# Designing a nanobody against a blue copper protein

The target is a blue (type 1) copper domain-containing protein from Alphaproteobacteria.

Target sequence: MFSEKVVYIDSGDTVFWKATDKGHNVEFVKGAVPTGVEAFKSKLNVDTEYKFSIPGIYAYWCTPHKTMGMIGFVVVGNDLSNFNDVAKKKFLGKSKKIAKTILEQINK

Starting nanobody, numbered sequentially along the chain: QVQLQESGGGLVQPGGSLRLSCAASGTLADIYTLGWYRQAPGKERELVASIDGDGTTLYAESVEGRFTISRDNVKNTLYLQMNSLKPEDTAMYYCRDFDRGSWGQGTQVTVSS

Backbone model:
């Protein structure tokens, strides 16, 4: 599991994901990132960093574990303008309930 | 409950090829994410490749370009095509249902001259 399921940062901040356990990566969920954000999918088993420039909500997951609850969200600049696009994304398996809970928290 | 059974392992010379199969007792199409792991003697089990329901694949760097994962929902089977095999590919290979976290029994691949 990612250690923090949702993080709030400022535009221009960098998030680091440490590869402490094997078999994991970070992939942005297509259609659940702000407009203009390019696809991102890290390699397995590598420390990963990403500098967030475009404000909004970014959903991400571990590619092979996307149904097992290994998902997360980054909120940049407290910009929720793409919330509806992110909330429309269909999460599967154990990730469905986790995503619903986090998105309700974000949309408080 | 889905049961997984691997087959297709064996002894092969370096540079050779094998195709592993993983048969599911249930309906394979109901499993969104499937994959292959391997475990060499004295080492931890490692992810080799995964494939999900939309066809997205992910490979370990050590096998990329040489191995191809695929699934056939009509035949109810997950495959791993292994080309250009090397001695370091020697391991017990396991298929995994990522949705439930369950494993097959494994099939041995030995690459030796």
């Amino acid at each position: 599991m990612f250690s923090e399921k949702v993080v709030y940062i400022d535009s221009g901040d960098t998030v680091f994901w440490k590869a402490t356990d094997k078999g994991h990566n970070v992939e942005f969920v297509k259609g659940a990132v702000p407009t203009g954000v390019e696809a991102f999918k890290s390699k397995l088993n590598v420390d990963t960093e990403y500098k967030f420039s475009i404000p909004g909500i970014y959903a991400y997951w571990c590619t092979p574990h996307k149904t097992m609850g290994m998902i997360g969200f980054v909120v940049v600049g407290n910009d929720l303008s793409n919330f509806n696009d992110v909330a429309k994304k269909k999460f599967l398996g154990k990730s469905k309930k986790i995503a619903k809970t986090i998105l309700e928290q974000i949309n408080k | 409950q889905v049961q997984l059974q691997e087959s297709g392992g064996g002894l092969v010379q370096p540079g050779g090829s094998l195709r592993l199969s993983c048969a599911a007792s249930g309906t394979l199409a109901d499993i969104y994410t499937l994959g292959w792991y391997r475990q060499a003697p004295g080492k931890e089990r490692e992810l080799v490749a995964s494939i999900d329901g939309d066809g997205t694949t992910l490979y370990a760097e050590s096998v990329e370009g040489r191995f191809t994962i695929s699934r056939d929902n009509v035949k109810n089977t997950l495959y791993l095509q292994m080309n250009s095999l090397k001695p370091e590919d020697t391991a017990m290979y396991y298929c995994r249902d990522f949705d439930r976290g369950s494993w097959g029994q494994g099939t041995q691949v030995t690459v030796s001259s």

All structures and effects on binding here are a model's predictions, not measurements.

## The CDR1 and CDR2 contacts

What happens when the binder's Tyr32 goes to Trp and Leu58 to Asp? The pair ranks worse. Originally, Tyr32 in CDR1 rests against target Thr67 and Leu92, and Leu58 in CDR2 against target Leu44, Thr63 and Pro64. The variant cannot be placed reliably, and either added bulk or charge could be responsible.

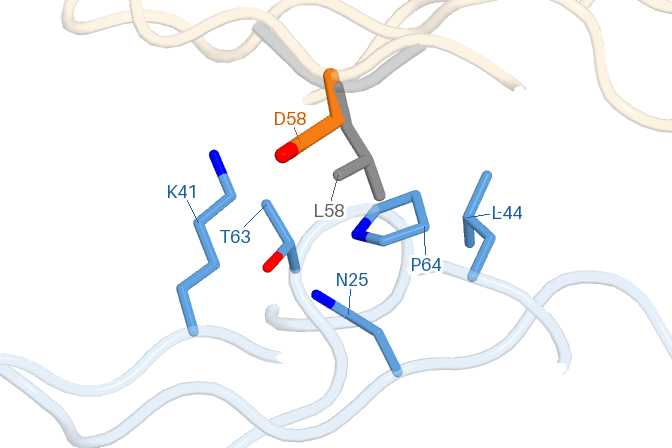
Leu58 to Asp, overlaid on the earlier pose near target Leu44, Thr63 and Pro64, with the old side chain gray, the new orange and the target blue. Here and below, any dashes link polar atoms that lie close in one sampled model; the description keeps to bonds found in a majority of the models.

What about Leu58 to Ile alone? Computed binding goes up, and this becomes the working design. Ile keeps all three contacts and adds target Asn25 and Lys41. It is similarly hydrophobic but branches nearer the backbone, which may suit this patch.

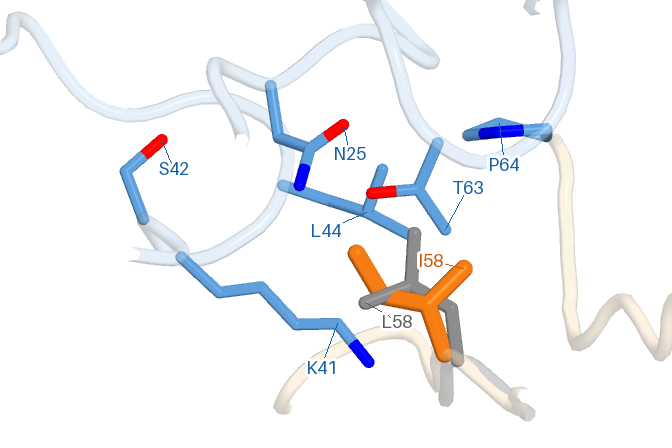
Leu58 to Ile, with target Asn25, Lys41, Leu44, Thr63 and Pro64.

How does Ile58 to Asp fare? It is predicted to be very damaging, so Ile stays. No dependable pose emerges, plausibly because a carboxylate beside target Leu44 and Pro64 would give up water for little in return.

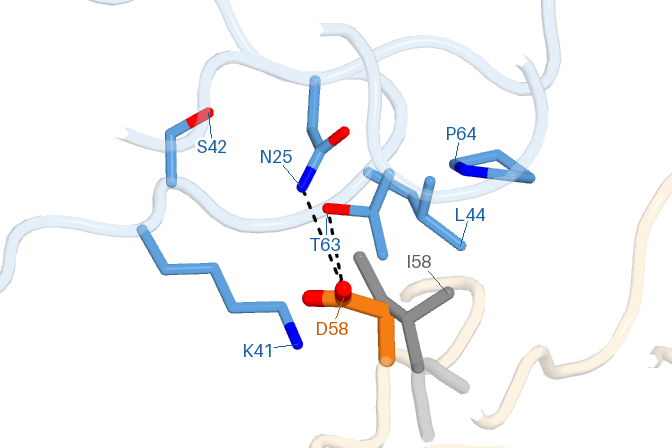
Ile58 to Asp, beside target Leu44, Thr63 and Pro64.

What follows from Tyr32 to Phe with Asp52 to Glu? The result is a large predicted loss, and neither is kept. Asp52 in CDR2 forms a salt bridge with target Lys66. Glu preserves the charge but adds a carbon, while Phe lacks Tyr's hydroxyl. With the pose uncertain, this round cannot separate their effects.

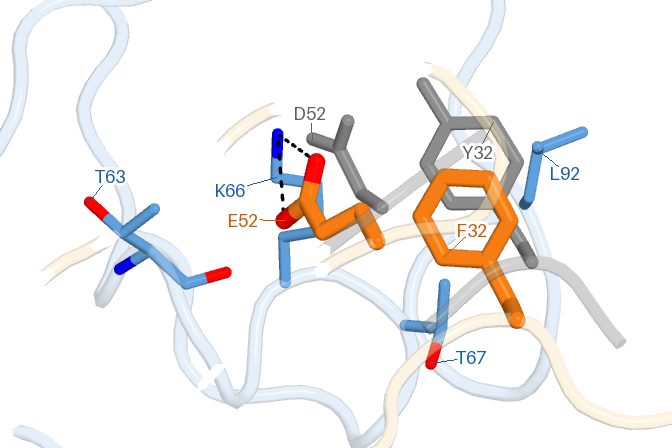
Tyr32 to Phe and Asp52 to Glu, near target Lys66, Thr67 and Leu92.

And Tyr32 to Phe with Thr56 to Asp? The modelled interaction gets stronger, and both enter the working design. Phe32 retains the contacts with target Thr67 and Leu92. Thr56 only grazes target Glu27, Lys41 and Thr63, whereas Asp56 forms salt bridges to Lys41 and Lys66, despite the like charge of nearby Glu27. The bridges are a plausible cause, though neither replacement is isolated. Phe's presence here also points to Glu52 as the previous round's likelier problem.

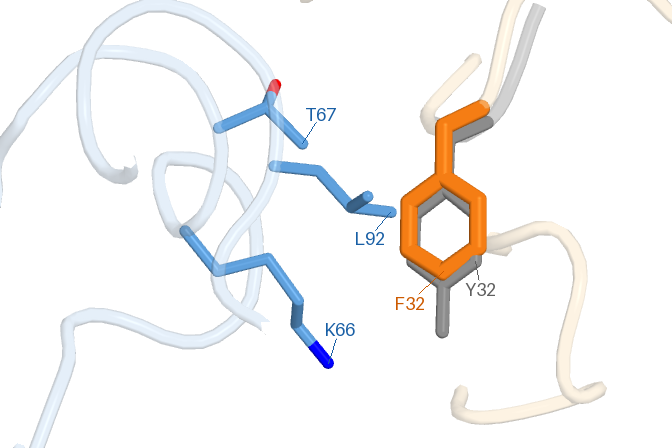
Tyr32 to Phe, with target Lys66, Thr67 and Leu92.

What does Ile58 to Ser do? Computed binding goes down, and Ile remains. The small Ser reaches only target Leu44 and Thr63, and binder Asp99 loses its hydrogen bond to target Thr67. New contacts appear without apparently compensating: binder Tyr59 makes a backbone hydrogen bond with target Leu44, while framework Glu61 and Glu64 meet target Val46 and Lys43, respectively.

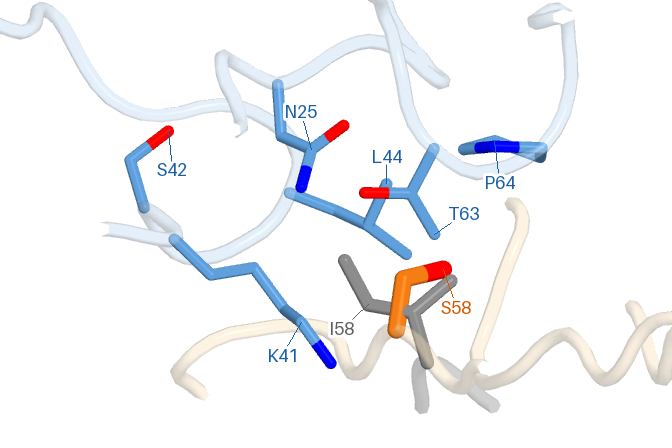
Ile58 to Ser, near target Lys41, Leu44, Thr63 and Pro64.

How is Thr33 to Leu received? It ranks far worse and is dropped. Thr33 in CDR1 sits against target Pro64, and the Leu variant has no trustworthy placement. There may be too little room for a longer side chain.

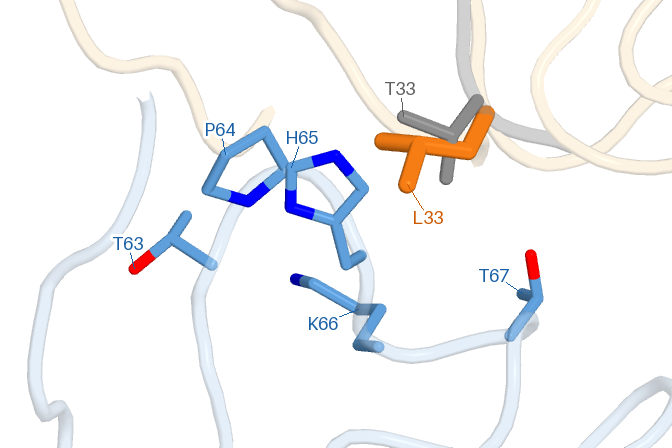
Thr33 to Leu, beside target Pro64 and His65.

What comes of Phe32 to Leu with Ile58 to Leu? The modelled interaction gets much weaker, leaving the working design unchanged. The model cannot settle on a pose. Leu58 is compatible with the starting complex, so suspicion falls more on removing the flat ring that lies against target Thr67 and Leu92.

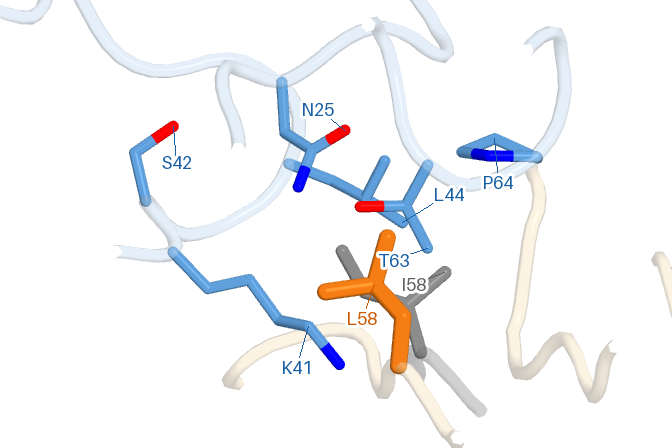
Ile58 to Leu, with target Asn25, Lys41, Leu44 and Pro64.

## The CDR3 contacts and neighboring loops

What if Phe32 goes to Asn, Thr33 to Trp, Ile58 to Asp and Phe98 to Leu? Together they bring a large predicted loss and are discarded. Phe98 in CDR3 lies against target Pro64, His65 and Met68, so all four replacements alter existing contacts, and the pose becomes unreliable. Asp58 fares badly alone, so this says little about the other three.

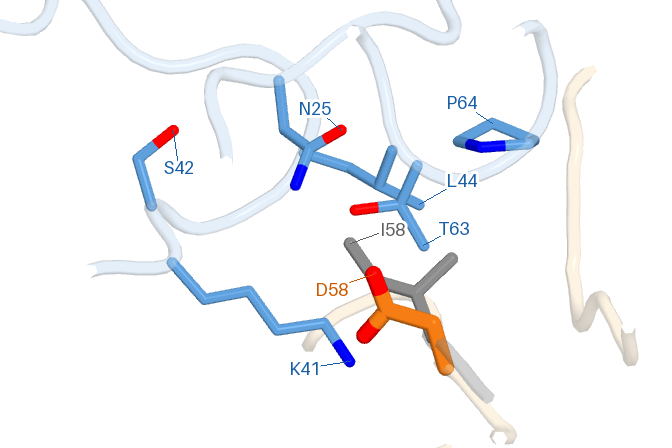
Ile58 to Asp, overlaid on the earlier pose near target Leu44, Thr63 and Pro64.

Where does Asp56 to Tyr lead? Computed binding falls sharply, so Asp stays. A bulky neutral ring cannot form the salt bridges to target Lys41 and Lys66, and no convincing pose is found. This suggests that charge, compactness or both matter here.

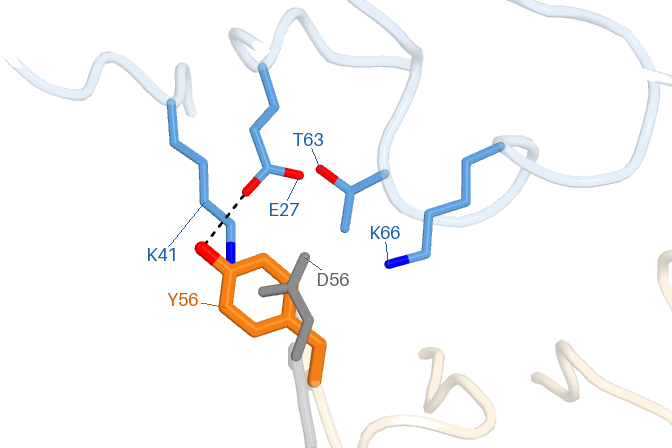
Asp56 to Tyr, among target Glu27, Lys41 and Lys66.

How do Thr57 to Asp and Asp99 to Trp perform? They rank far worse and are set aside. Binder position 57 keeps its hydrogen bond to target Lys41, made through the backbone. In CDR3, Trp99 trades Asp's hydrogen bond with target Thr67 for contact with Leu92. That trade may be costly, though the new charge at 57 could contribute.

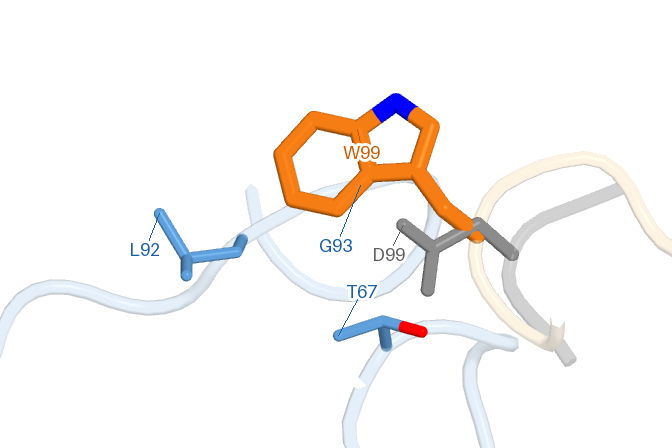
Asp99 to Trp, with target Thr67, Leu92 and Gly93.

What is the effect of Ile58 to Phe? It is predicted to be severely damaging and is not retained. The pose becomes doubtful, perhaps because the ring is too large for the space Ile occupies beside target Leu44 and Pro64. Hydrophobicity alone seems insufficient.

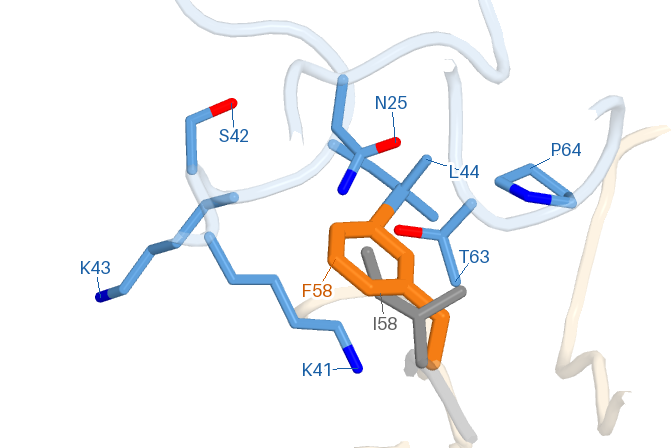
Ile58 to Phe, near target Lys41, Leu44, Thr63 and Pro64.

What about Phe98 to Val with Asp99 to Tyr? The modelled interaction weakens, and the working design stands. Val98 only brushes target Pro64, His65 and Met68. Tyr99 spreads across target Thr67, Met68, Gly93 and Lys94 but lacks Asp's hydrogen bond. Binder Leu47 also loses contact with target Gly23, as does Ile58 with Lys41. Wider coverage at 99 seems not to repay these losses.

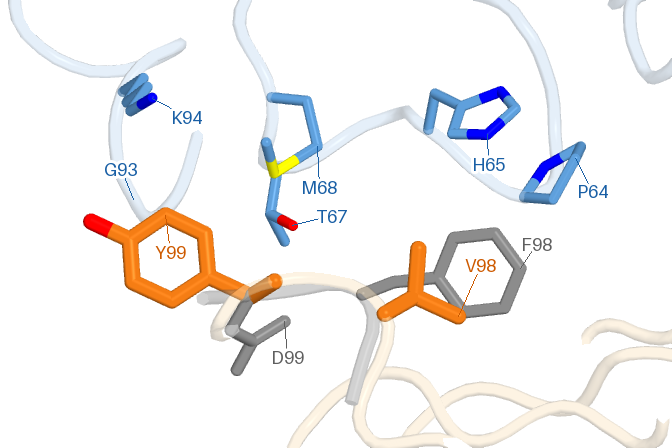
Phe98 to Val and Asp99 to Tyr, with target Pro64, His65, Thr67 and Met68.

What results from Ile58 to Ser, Tyr59 to Ile, Phe98 to Leu and Arg100 to Gly? The combination is predicted to be advantageous and becomes the working design. Ser58 again touches only target Leu44 and Thr63. Where Tyr59 merely skims target Leu44, Ile59 forms a backbone hydrogen bond with it and leans against Lys43. Framework Ala60, Glu61 and Glu64 gain contacts with target Leu44, Val46 and Lys43, respectively. Leu98 makes only faint contact with Phe's former partners, and neither Arg nor Gly at 100 touches the target consistently.

Both Ser58 variants gain contacts along this stretch, suggesting that a small residue lets the neighboring backbone approach. This time Asp99 also keeps its hydrogen bond. Since Ser alone ranks worse, the gain belongs to the combination.

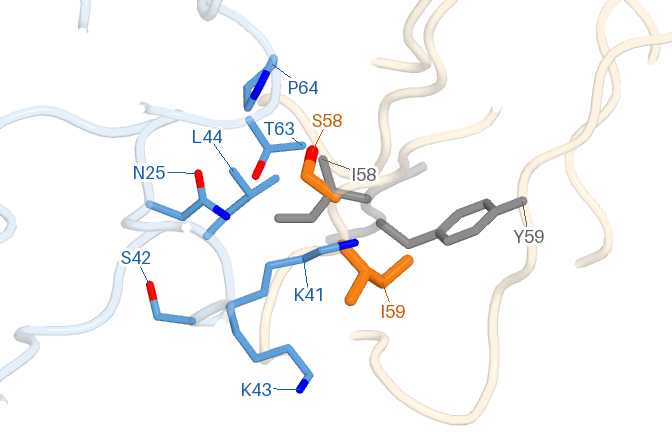
Ile58 to Ser and Tyr59 to Ile, beside target Lys43, Leu44 and Thr63.

## Around the target's Pro64 loop

How do Phe32 to Trp and Thr33 to Asp fare? Computed binding drops steeply, and neither is adopted. The complex is no longer placed with confidence. Trp may crowd target Thr67 and Leu92, or Asp may put an unwelcome charge against Pro64.

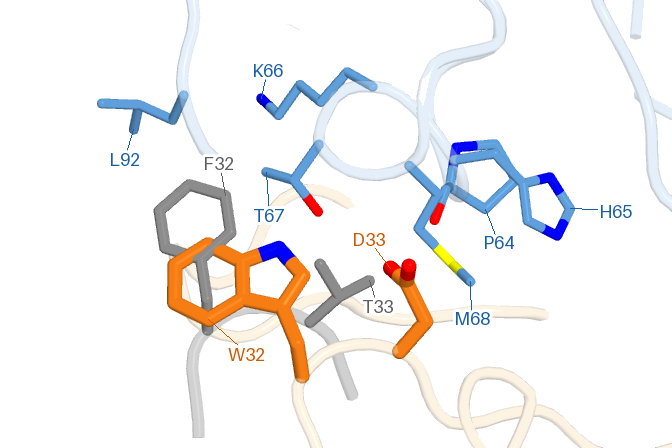
Phe32 to Trp and Thr33 to Asp, near target Pro64, Thr67 and Leu92.

What happens with Phe32 to Thr, Ser50 to Val, Asp52 to Asn and Ile59 to Leu? This set ranks far worse and is left behind. It removes the ring at 32, enlarges a CDR2 residue touching target Pro64, neutralizes the partner of target Lys66 and reshapes the side chain beside Lys43. Without a credible pose, the causes cannot be separated.

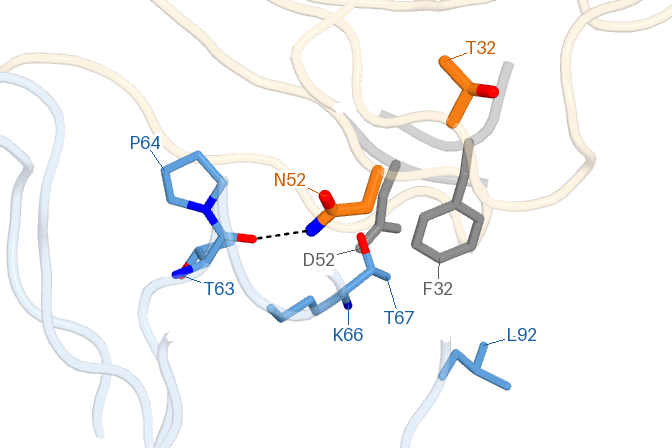
Asp52 to Asn and Phe32 to Thr, with target Lys66, Thr67 and Leu92.

And Phe32 to Gly, Thr33 to Ser, Ser50 to Gly and Asp99 to Glu? The predicted loss is large, and the working design is unchanged. Three side chains facing target Pro64, Thr67 and Leu92 shrink, while the acid bonded to Thr67 lengthens. The pose is unresolved, so lost packing is only a likely explanation.

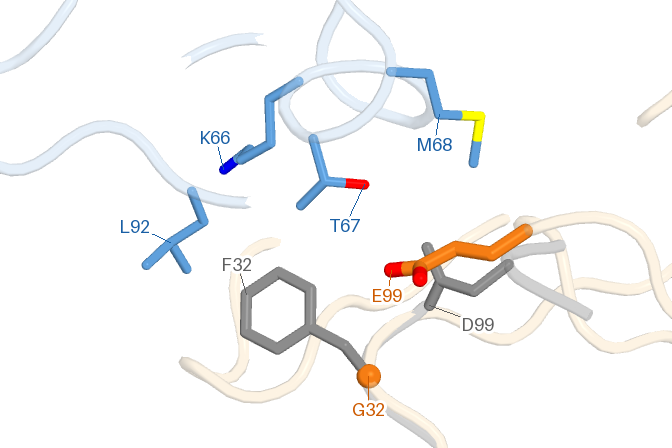
Asp99 to Glu and Phe32 to Gly, overlaid on the earlier pose near target Thr67 and Leu92.

## What this target wants from a binder

The best design carries Phe32, Asp56, Ser58, Ile59, Leu98 and Gly100. It ranks far better than the start, with a confidently predicted interface.

Best design: QVQLQESGGGLVQPGGSLRLSCAASGTLADIFTLGWYRQAPGKERELVASIDGDGDTSIAESVEGRFTISRDNVKNTLYLQMNSLKPEDTAMYYCRDLDGGSWGQGTQVTVSS

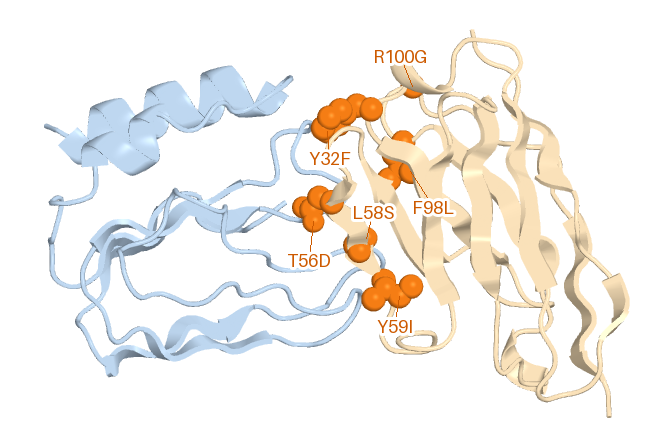
The whole final complex, with the target pale blue, the binder pale orange and side chains that differ from the start as orange spheres.

The predictions favor acidic binder residues facing the target's lysines: Asp52 at Lys66, Asp56 between Lys41 and Lys66, and framework Glu46 at Lys22. They also favor Asp99 hydrogen-bonding to target Thr67.

For packing, they favor Phe or Tyr at binder position 32 against target Thr67 and Leu92, with compact Thr33 and Ser50 and hydrophobic Leu47 around target Pro64. Position 58 depends on context: Ile leads among single replacements, while Ser succeeds alongside Ile59, Leu98 and Gly100. In that design, binder residues 57 to 61 and 64 follow the target from Lys41 to Val46, with backbone hydrogen bonds at 57 and 59.

The predictions argue most directly against Asp or Phe at 58, Leu at 33 and Tyr at 56. Changing Asp52 or Asp99, or putting anything but Phe or Tyr at 32, also looks unfavorable, although that evidence comes only from combined replacements.